The target was an EVE domain-containing protein from Sphingomonas: MAYWFLRSEPEVYGWDHLVKDKVTEWDGIRNYTARNFLKDMQVGDRAILYHSNTEKACAGVMEITRTWQPDGEKGDWASVQVKPVAPLEHHVTLAEMKAEPRLAKIEVLRQSRLSVTPVRDDEWKVLMEMAKG

The starting binder was a nanobody, numbered here sequentially: QVQLVESGGGLVQAGGSLRLSCAASGFTFSDYNMNWFRRAPGKEREFVAAISPSRGRTFYTDSVQGRFTISRDHAKNTVSLQMNSLRPEDTAVYYCAASDDIFSLGPEYWGQGTRVTVSA

The two are predicted to dock like this:
């Protein structure tokens, strides 16, 4: 099982939209590095949905429900299917993540332009501890 | 040189309709998510609508859901915003934008904007 970090502006698509939809396609990604991470995802992988811009905090846990498929007819782009698993009790903020030494190398803090990044097993455990309050 | 040129703005009475259009050139239109943003007087620019490049999936801010419709025409490299049931609070400069990520990260390209005024 692998872990991922997915960014979205909640005005565009956030946790409440995902819960209402029950399942969605994570498509419309046109960055090659993010596309490669999408292609690495497996069914059962877990991801944090991070609310960027206005909230700047982790909102909930999602699950990958289908491996990648072509996103469009041209350009070798990828999309995956996701569903909500559970909201976080505490929305772990960007500031809290930056202040946590155990997350010093977490990819999302190093890749400001990348909406899809991997999370190591030890980093995931830390994030889940922080989300309990 | 990338260009996004909006048109169709104007003055309209509350309850009325307008259709905005945005002509895109200088990039591969089919690779980009297309967006509309707006800036009301004295406020920050806010997200209005987005449409994905391949499946035509659409996203709207809550205040326009059910009233506005975004669409795109790959043959003409245009994106449109049909605005129905307009309210005075929809008064703003509307910007066309293009992004490589429909969910976040800020659009890479911006138009100069078209003004929409909705009178009571």
């Amino acid at each position: 099982m692998a872990y991922w970090f997915l960014r979205s502006e909640p005005e565009v698509y956030g946790w409440d939209h995902l819960v209402k939809d029950k399942v969605t396609e994570w498509d419309g990604i046109r960055n090659y590095t993010a596309r490669n991470f999408l292609k690495d995802m497996q069914v059962g992988d877990r991801a944090i949905l991070y609310h960027s811009n206005t909230e700047k905090a982790c909102a909930g846990v999602m699950e990958i429900t289908r491996t990648w498929q072509p996103d469009g007819e041209k350009g070798d782009w990828a999309s995956v299917q996701v569903k909500p698993v559970a909201p976080l009790e505490h929305h772990v903020t960007l500031a809290e993540m930056k202040a946590e030494p155990r997350l010093a190398k977490i990819e999302v803090l190093r890749q400001s332009r990348l909406s899809v990044t991997p999370v190591r097993d030890d980093e995931w455990k830390v994030l889940m501890e922080m989300a309990k309050g | 040189q990338v260009q996004l040129v909006e048109s169709g703005g104007g003055l309209v009475q509350a309850g009325g309709s307008l259709r905005l259009s945005c002509a895109a050139s200088g990039f591969t239109f089919s690779d980009y998510n297309m967006n509309w943003f707006r800036r009301a007087p004295g406020k920050e620019r806010e997200f209005v609508a987005a449409i994905s490049p391949s499946r035509g999936r659409t996203f709207y801010t809550d205040s326009v859901q059910g009233r506005f419709t975004i669409s795109r025409d790959h043959a003409k490299n245009t994106v449109s915003l049909q605005m129905n049931s307009l309210r005075p609070e929809d008064t703003a400069v509307y910007y066309c934008a293009a992004s490589d990520d429909i969910f976040s990260l800020g659009p890479e390209y911006w138009g100069q904007g078209t003004r929409v005024t909705v009178s009571a």

All structures and binding effects were calculated, and none was measured.

The first candidate, with histidine in place of the binder's Phe103 and glycine in place of Leu105, both in CDR3, left predicted binding about the same. Phenylalanine had rested against target Ser8, Tyr13 and Trp26. Histidine lost Tyr13 and a backbone hydrogen bond to Glu9, but reached Ile29 and bonded to Ser8 and the Asp27 backbone. Glycine gave up leucine's packing along target Arg113, Leu114 and Ser115. Gains and losses may have cancelled, and the starting design remained the template for further swaps.

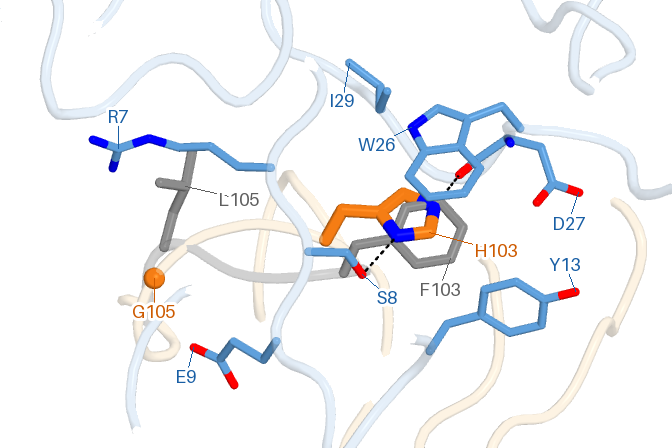
Histidine replaced Phe103 and glycine Leu105 near target Ser8, Tyr13 and Trp26 (old side chains gray, new orange, target blue). The close-ups each come from a single predicted structure, whose polar contacts are dashed; a bond that most other predictions lack is treated as absent in the text.

Glycine in place of Asp100, in CDR3, was disfavored by the calculation. The backbone hydrogen bond with target Arg30 survived but the packing against it did not, suggesting that the side chain mattered too.

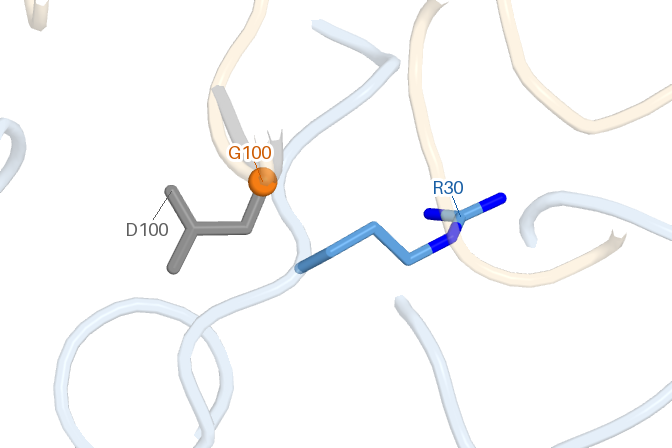
Glycine replaced Asp100 beside target Arg30.

With tyrosine in place of Asp31 in CDR1 and lysine in place of Ser54 in CDR2, predicted binding was far weaker. Asp31 had only grazed the target, whereas Ser54 had hydrogen-bonded to target Asp71. The complex could not be modelled reliably, so the cause remained open.

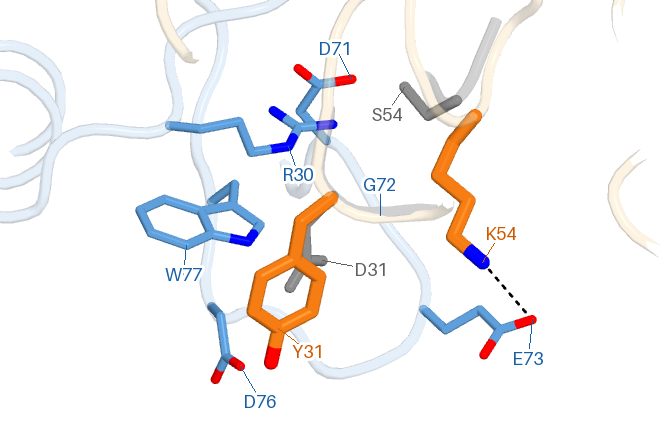
Tyrosine replaced Asp31 and lysine Ser54 near target Arg30, Asp71 and Trp77.

Tyrosine in place of Phe103, with glycine in place of Leu105, was predicted to bind worse. Like histidine, tyrosine met target Ser8, Trp26 and Ile29 and lost Tyr13 and the Glu9 bond, but it made no compensating hydrogen bonds. Since the first candidate shared the glycine, the difference pointed to a poorer fit for tyrosine.

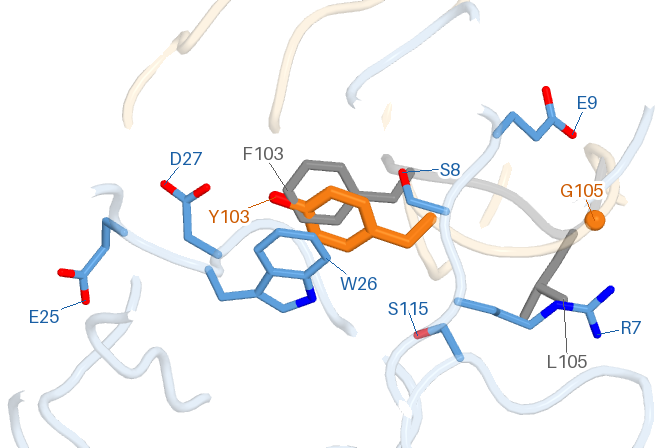
Tyrosine replaced Phe103 and glycine Leu105 near target Ser8, Glu9 and Trp26.

The modelled interface deteriorated with histidine in place of Arg55 in CDR2 and isoleucine in place of Leu105. Arginine's salt bridges to target Asp27 and Asp71 disappeared, and the shorter, mostly neutral histidine found no lasting partner. Isoleucine left the target's Arg113 loop for Glu9. The lost charge pairing was a plausible cost, though neither swap was tested alone.

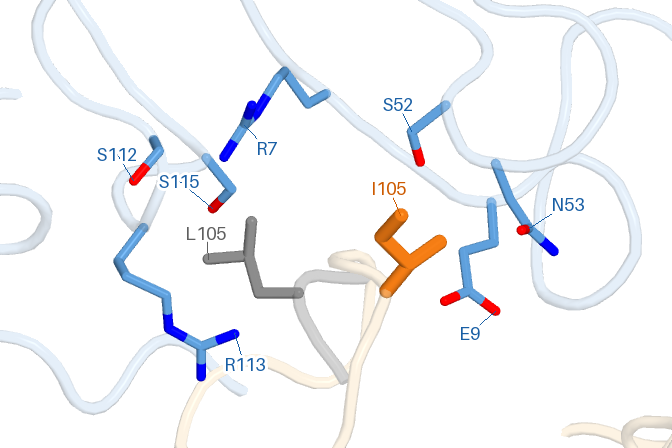
Isoleucine replaced Leu105 near target Glu9, Arg113 and Ser115.

Leucine in place of both Pro53 in CDR2 and Phe103 was strongly disfavored by the calculation. The two rings had leaned on target Arg30 and on the Tyr13 and Trp26 patch, respectively. No dependable binding geometry emerged to show which loss mattered.

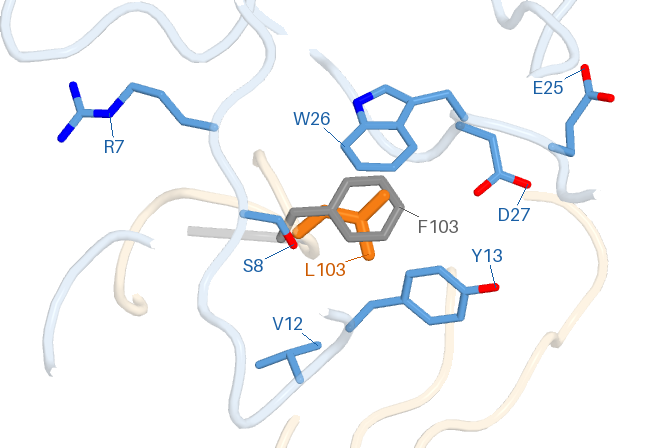
Leucine replaced Phe103 near target Tyr13 and Trp26.

A candidate with aspartate in place of Ser54 and asparagine in place of Phe59, both in CDR2, was predicted to bind far worse. Its placement on the target was uncertain. Repulsion from target Asp71 and loss of phenylalanine's nonpolar contact with target Val12 and Tyr13 were therefore only possible explanations.

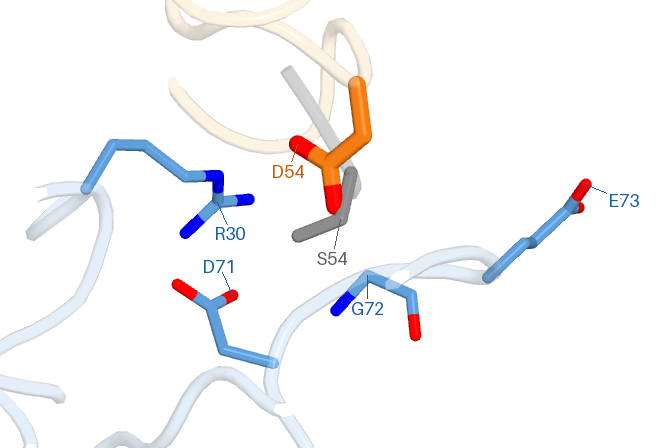
Aspartate replaced Ser54 near target Arg30 and Asp71.

Tryptophan in place of Asp31 and asparagine in place of Ile102, in CDR3, gave weaker predicted binding. Tryptophan lay against target Arg30 and Trp77, while asparagine kept the backbone bond to target Gly28 and added contacts with Asp27 and Ile29. However, binder Phe103 lost its packing on target Trp26, as did binder Asp100 on target Arg30. The new contacts may have displaced more valuable ones.

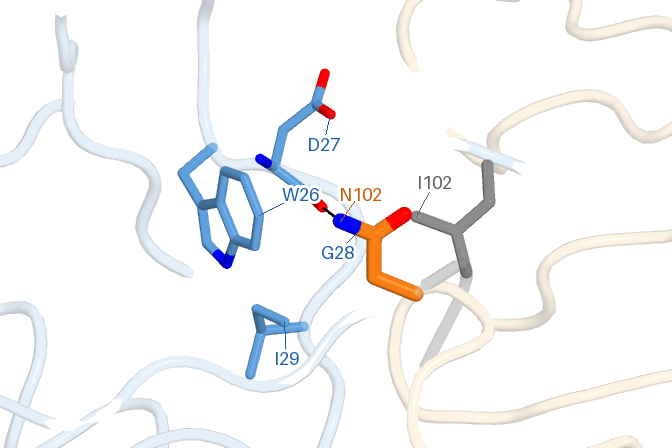
Asparagine replaced Ile102 beside target Asp27, Gly28 and Ile29.

Glutamate in place of Asp100 was favored by the calculation, and this candidate became the template. It kept both the backbone bond and the packing with target Arg30, while binder Pro53 eased away from that residue. A longer acidic side chain may have suited the arginine better, but no new contact explained the gain.

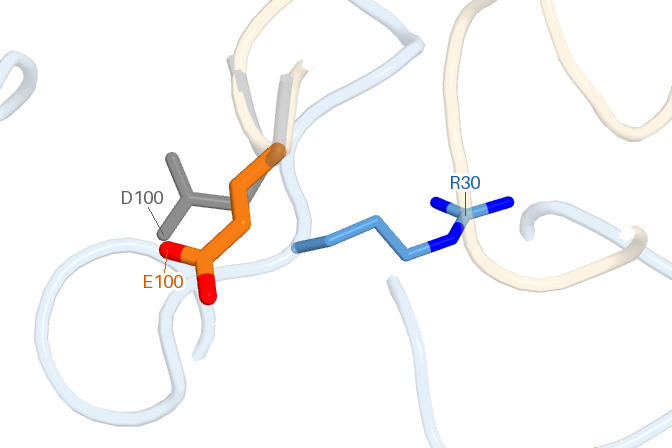
Glutamate replaced Asp100 beside target Arg30.

With tyrosine in place of Ser104 and glycine in place of Leu105, the modelled interface improved, and both swaps joined the template. Serine had touched only target Arg7. Tyrosine hydrogen-bonded to Arg7 and the Ser112 backbone and spread across Ser52, Arg113, Leu114 and Ser115. Glycine traded leucine's Arg113 contact for a backbone bond to target Glu9. It may have made room for the ring, so the credit belonged to the pair.

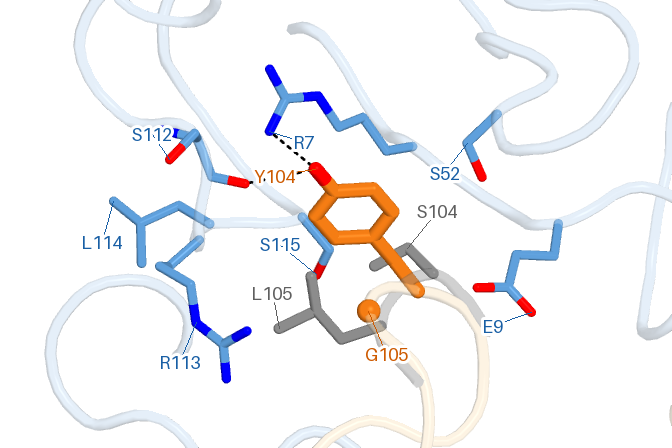
Tyrosine replaced Ser104 and glycine Leu105 near target Arg7, Glu9 and Arg113.

Glutamate in place of Asp31, together with arginine in place of Tyr104, made predicted binding far weaker. Glutamate gained a salt bridge to target Arg30 and a hydrogen bond to Trp77, but tyrosine's network shrank to a bond with the target's Arg113 backbone. A positive charge probably sat poorly near target Arg7 and Arg113.

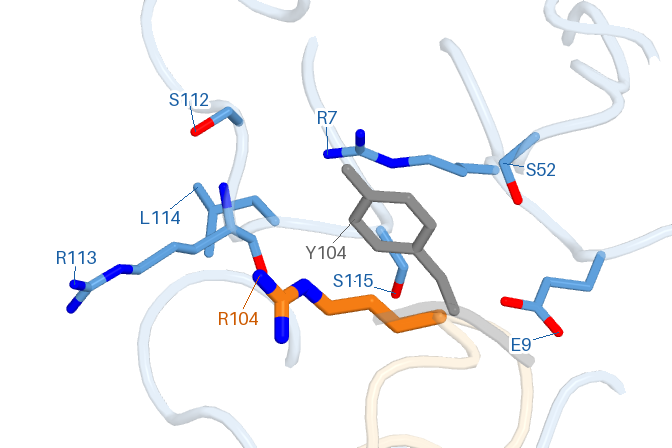
Arginine replaced Tyr104 near target Arg7 and Arg113.

The candidate with alanine in place of Pro53 and arginine in place of Gly106, in CDR3, was predicted to bind better and became the template. Both old residues had merely brushed the target. Alanine now met target Arg30 and arginine met target Asn53, while the binder's Tyr104 backbone gained hydrogen bonds to target Ser52 and Asn53. Either swap could have been responsible.

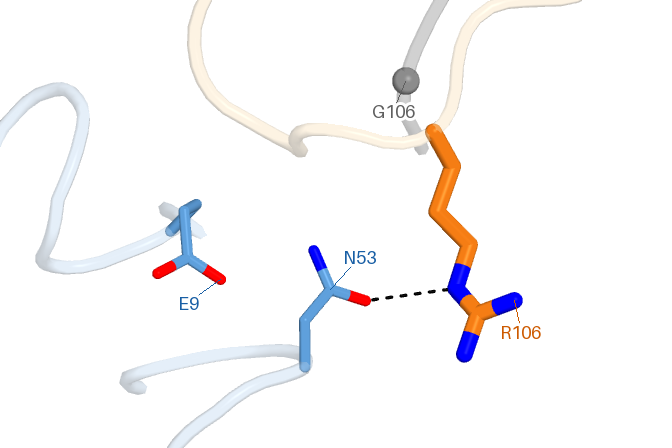
Arginine replaced Gly106 near target Glu9 and Asn53.

Lysine in place of Ser30 in CDR1 and proline in place of Arg57 in CDR2 made the modelled interface deteriorate sharply. Binder position 30 had little contact before or after. Proline still touched target Asp27, but could not reproduce arginine's salt bridge there or its hydrogen bonds to Thr24 and the Glu25 backbone, which seemed the likelier cost.

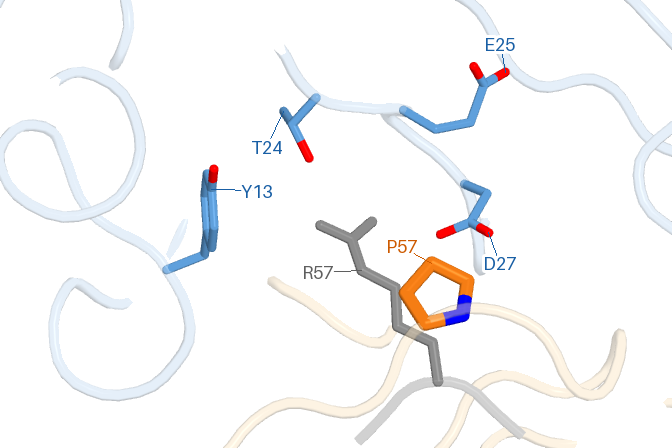
Proline replaced Arg57 near target Thr24, Glu25 and Asp27.

Glycine in place of Ser54, combined with proline in place of Phe103, was disfavored by the calculation. Glycine lost the hydrogen bonds that serine by then made to target Gly28, Arg30 and Asp71. Proline kept target Glu9 and Tyr13 and reached Val12, but let go of Ser8 and Trp26. Both losses may have contributed.

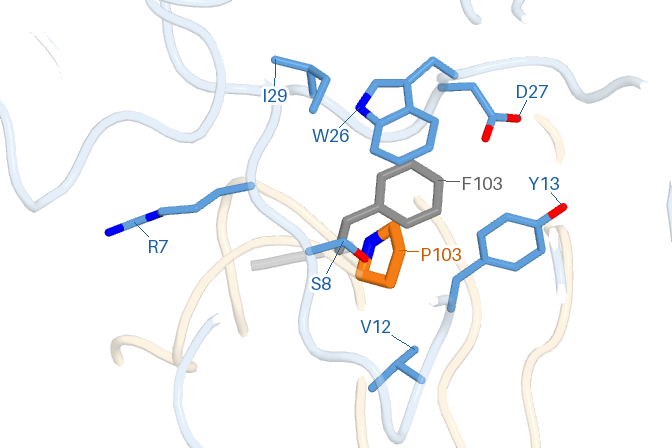
Proline replaced Phe103 near target Val12, Tyr13 and Trp26.

With tyrosine in place of Arg55 and lysine in place of Tyr104, predicted binding was weaker. Arg55 had become peripheral in this template, and its replacement gained packing and a hydrogen bond at target Gly72. Lysine, like arginine earlier, bonded only to the target's Arg113 backbone, again suggesting a preference for the uncharged ring.

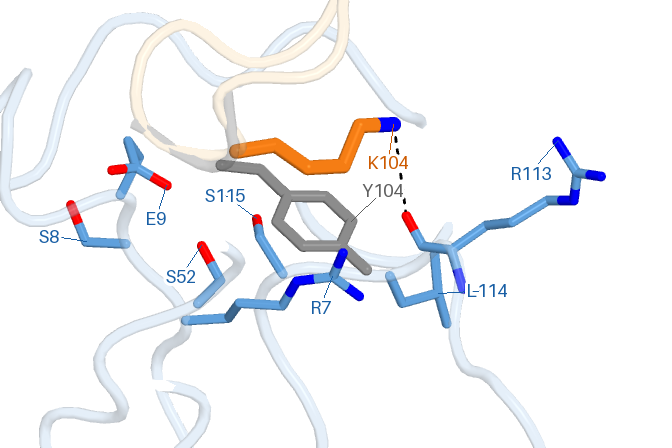
Lysine replaced Tyr104 near target Arg7, Ser52 and Arg113.

The best design carried Ala53, Glu100, Tyr104, Gly105 and Arg106, had a confidently modelled interface, and was predicted to bind far better than the start: QVQLVESGGGLVQAGGSLRLSCAASGFTFSDYNMNWFRRAPGKEREFVAAISASRGRTFYTDSVQGRFTISRDHAKNTVSLQMNSLRPEDTAVYYCAASEDIFYGRPEYWGQGTRVTVSA

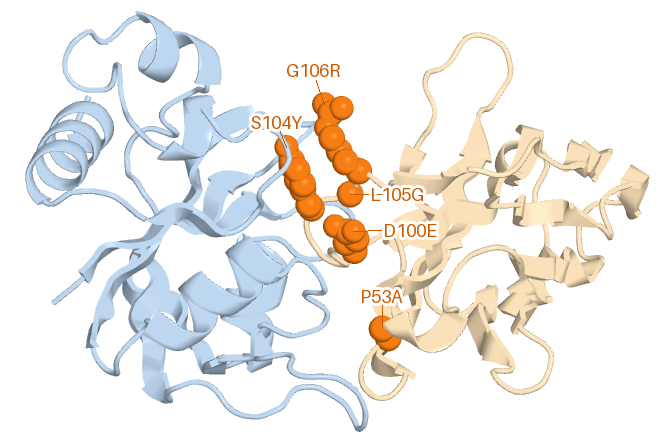
The final complex joined target (pale blue) and binder (pale orange), with changed side chains as orange spheres.

The predictions favored a binder whose CDR3 combined backbone hydrogen bonds with two aromatic side chains: Phe103 against target Ser8, Tyr13 and Trp26, and Tyr104, accompanied by Gly105, against target Arg7 and Arg113. Histidine appeared tolerable at 103. Glutamate was preferred at binder position 100, and Ala53 and Arg106 were favored together. In CDR2, the best design kept the small, polar Ser54 by target Asp71, the positive Arg57 at target Asp27, and the nonpolar Phe59 over target Val12 and Tyr13.

The calculations disfavored glycine at binder position 100, a positive charge at 104, tyrosine, leucine or proline at 103, and replacement of Ser54, Arg57 or Phe59, although most of this evidence came from paired swaps. Extra contacts at binder positions 31 and 55 did not rescue predicted binding when the central ones were lost.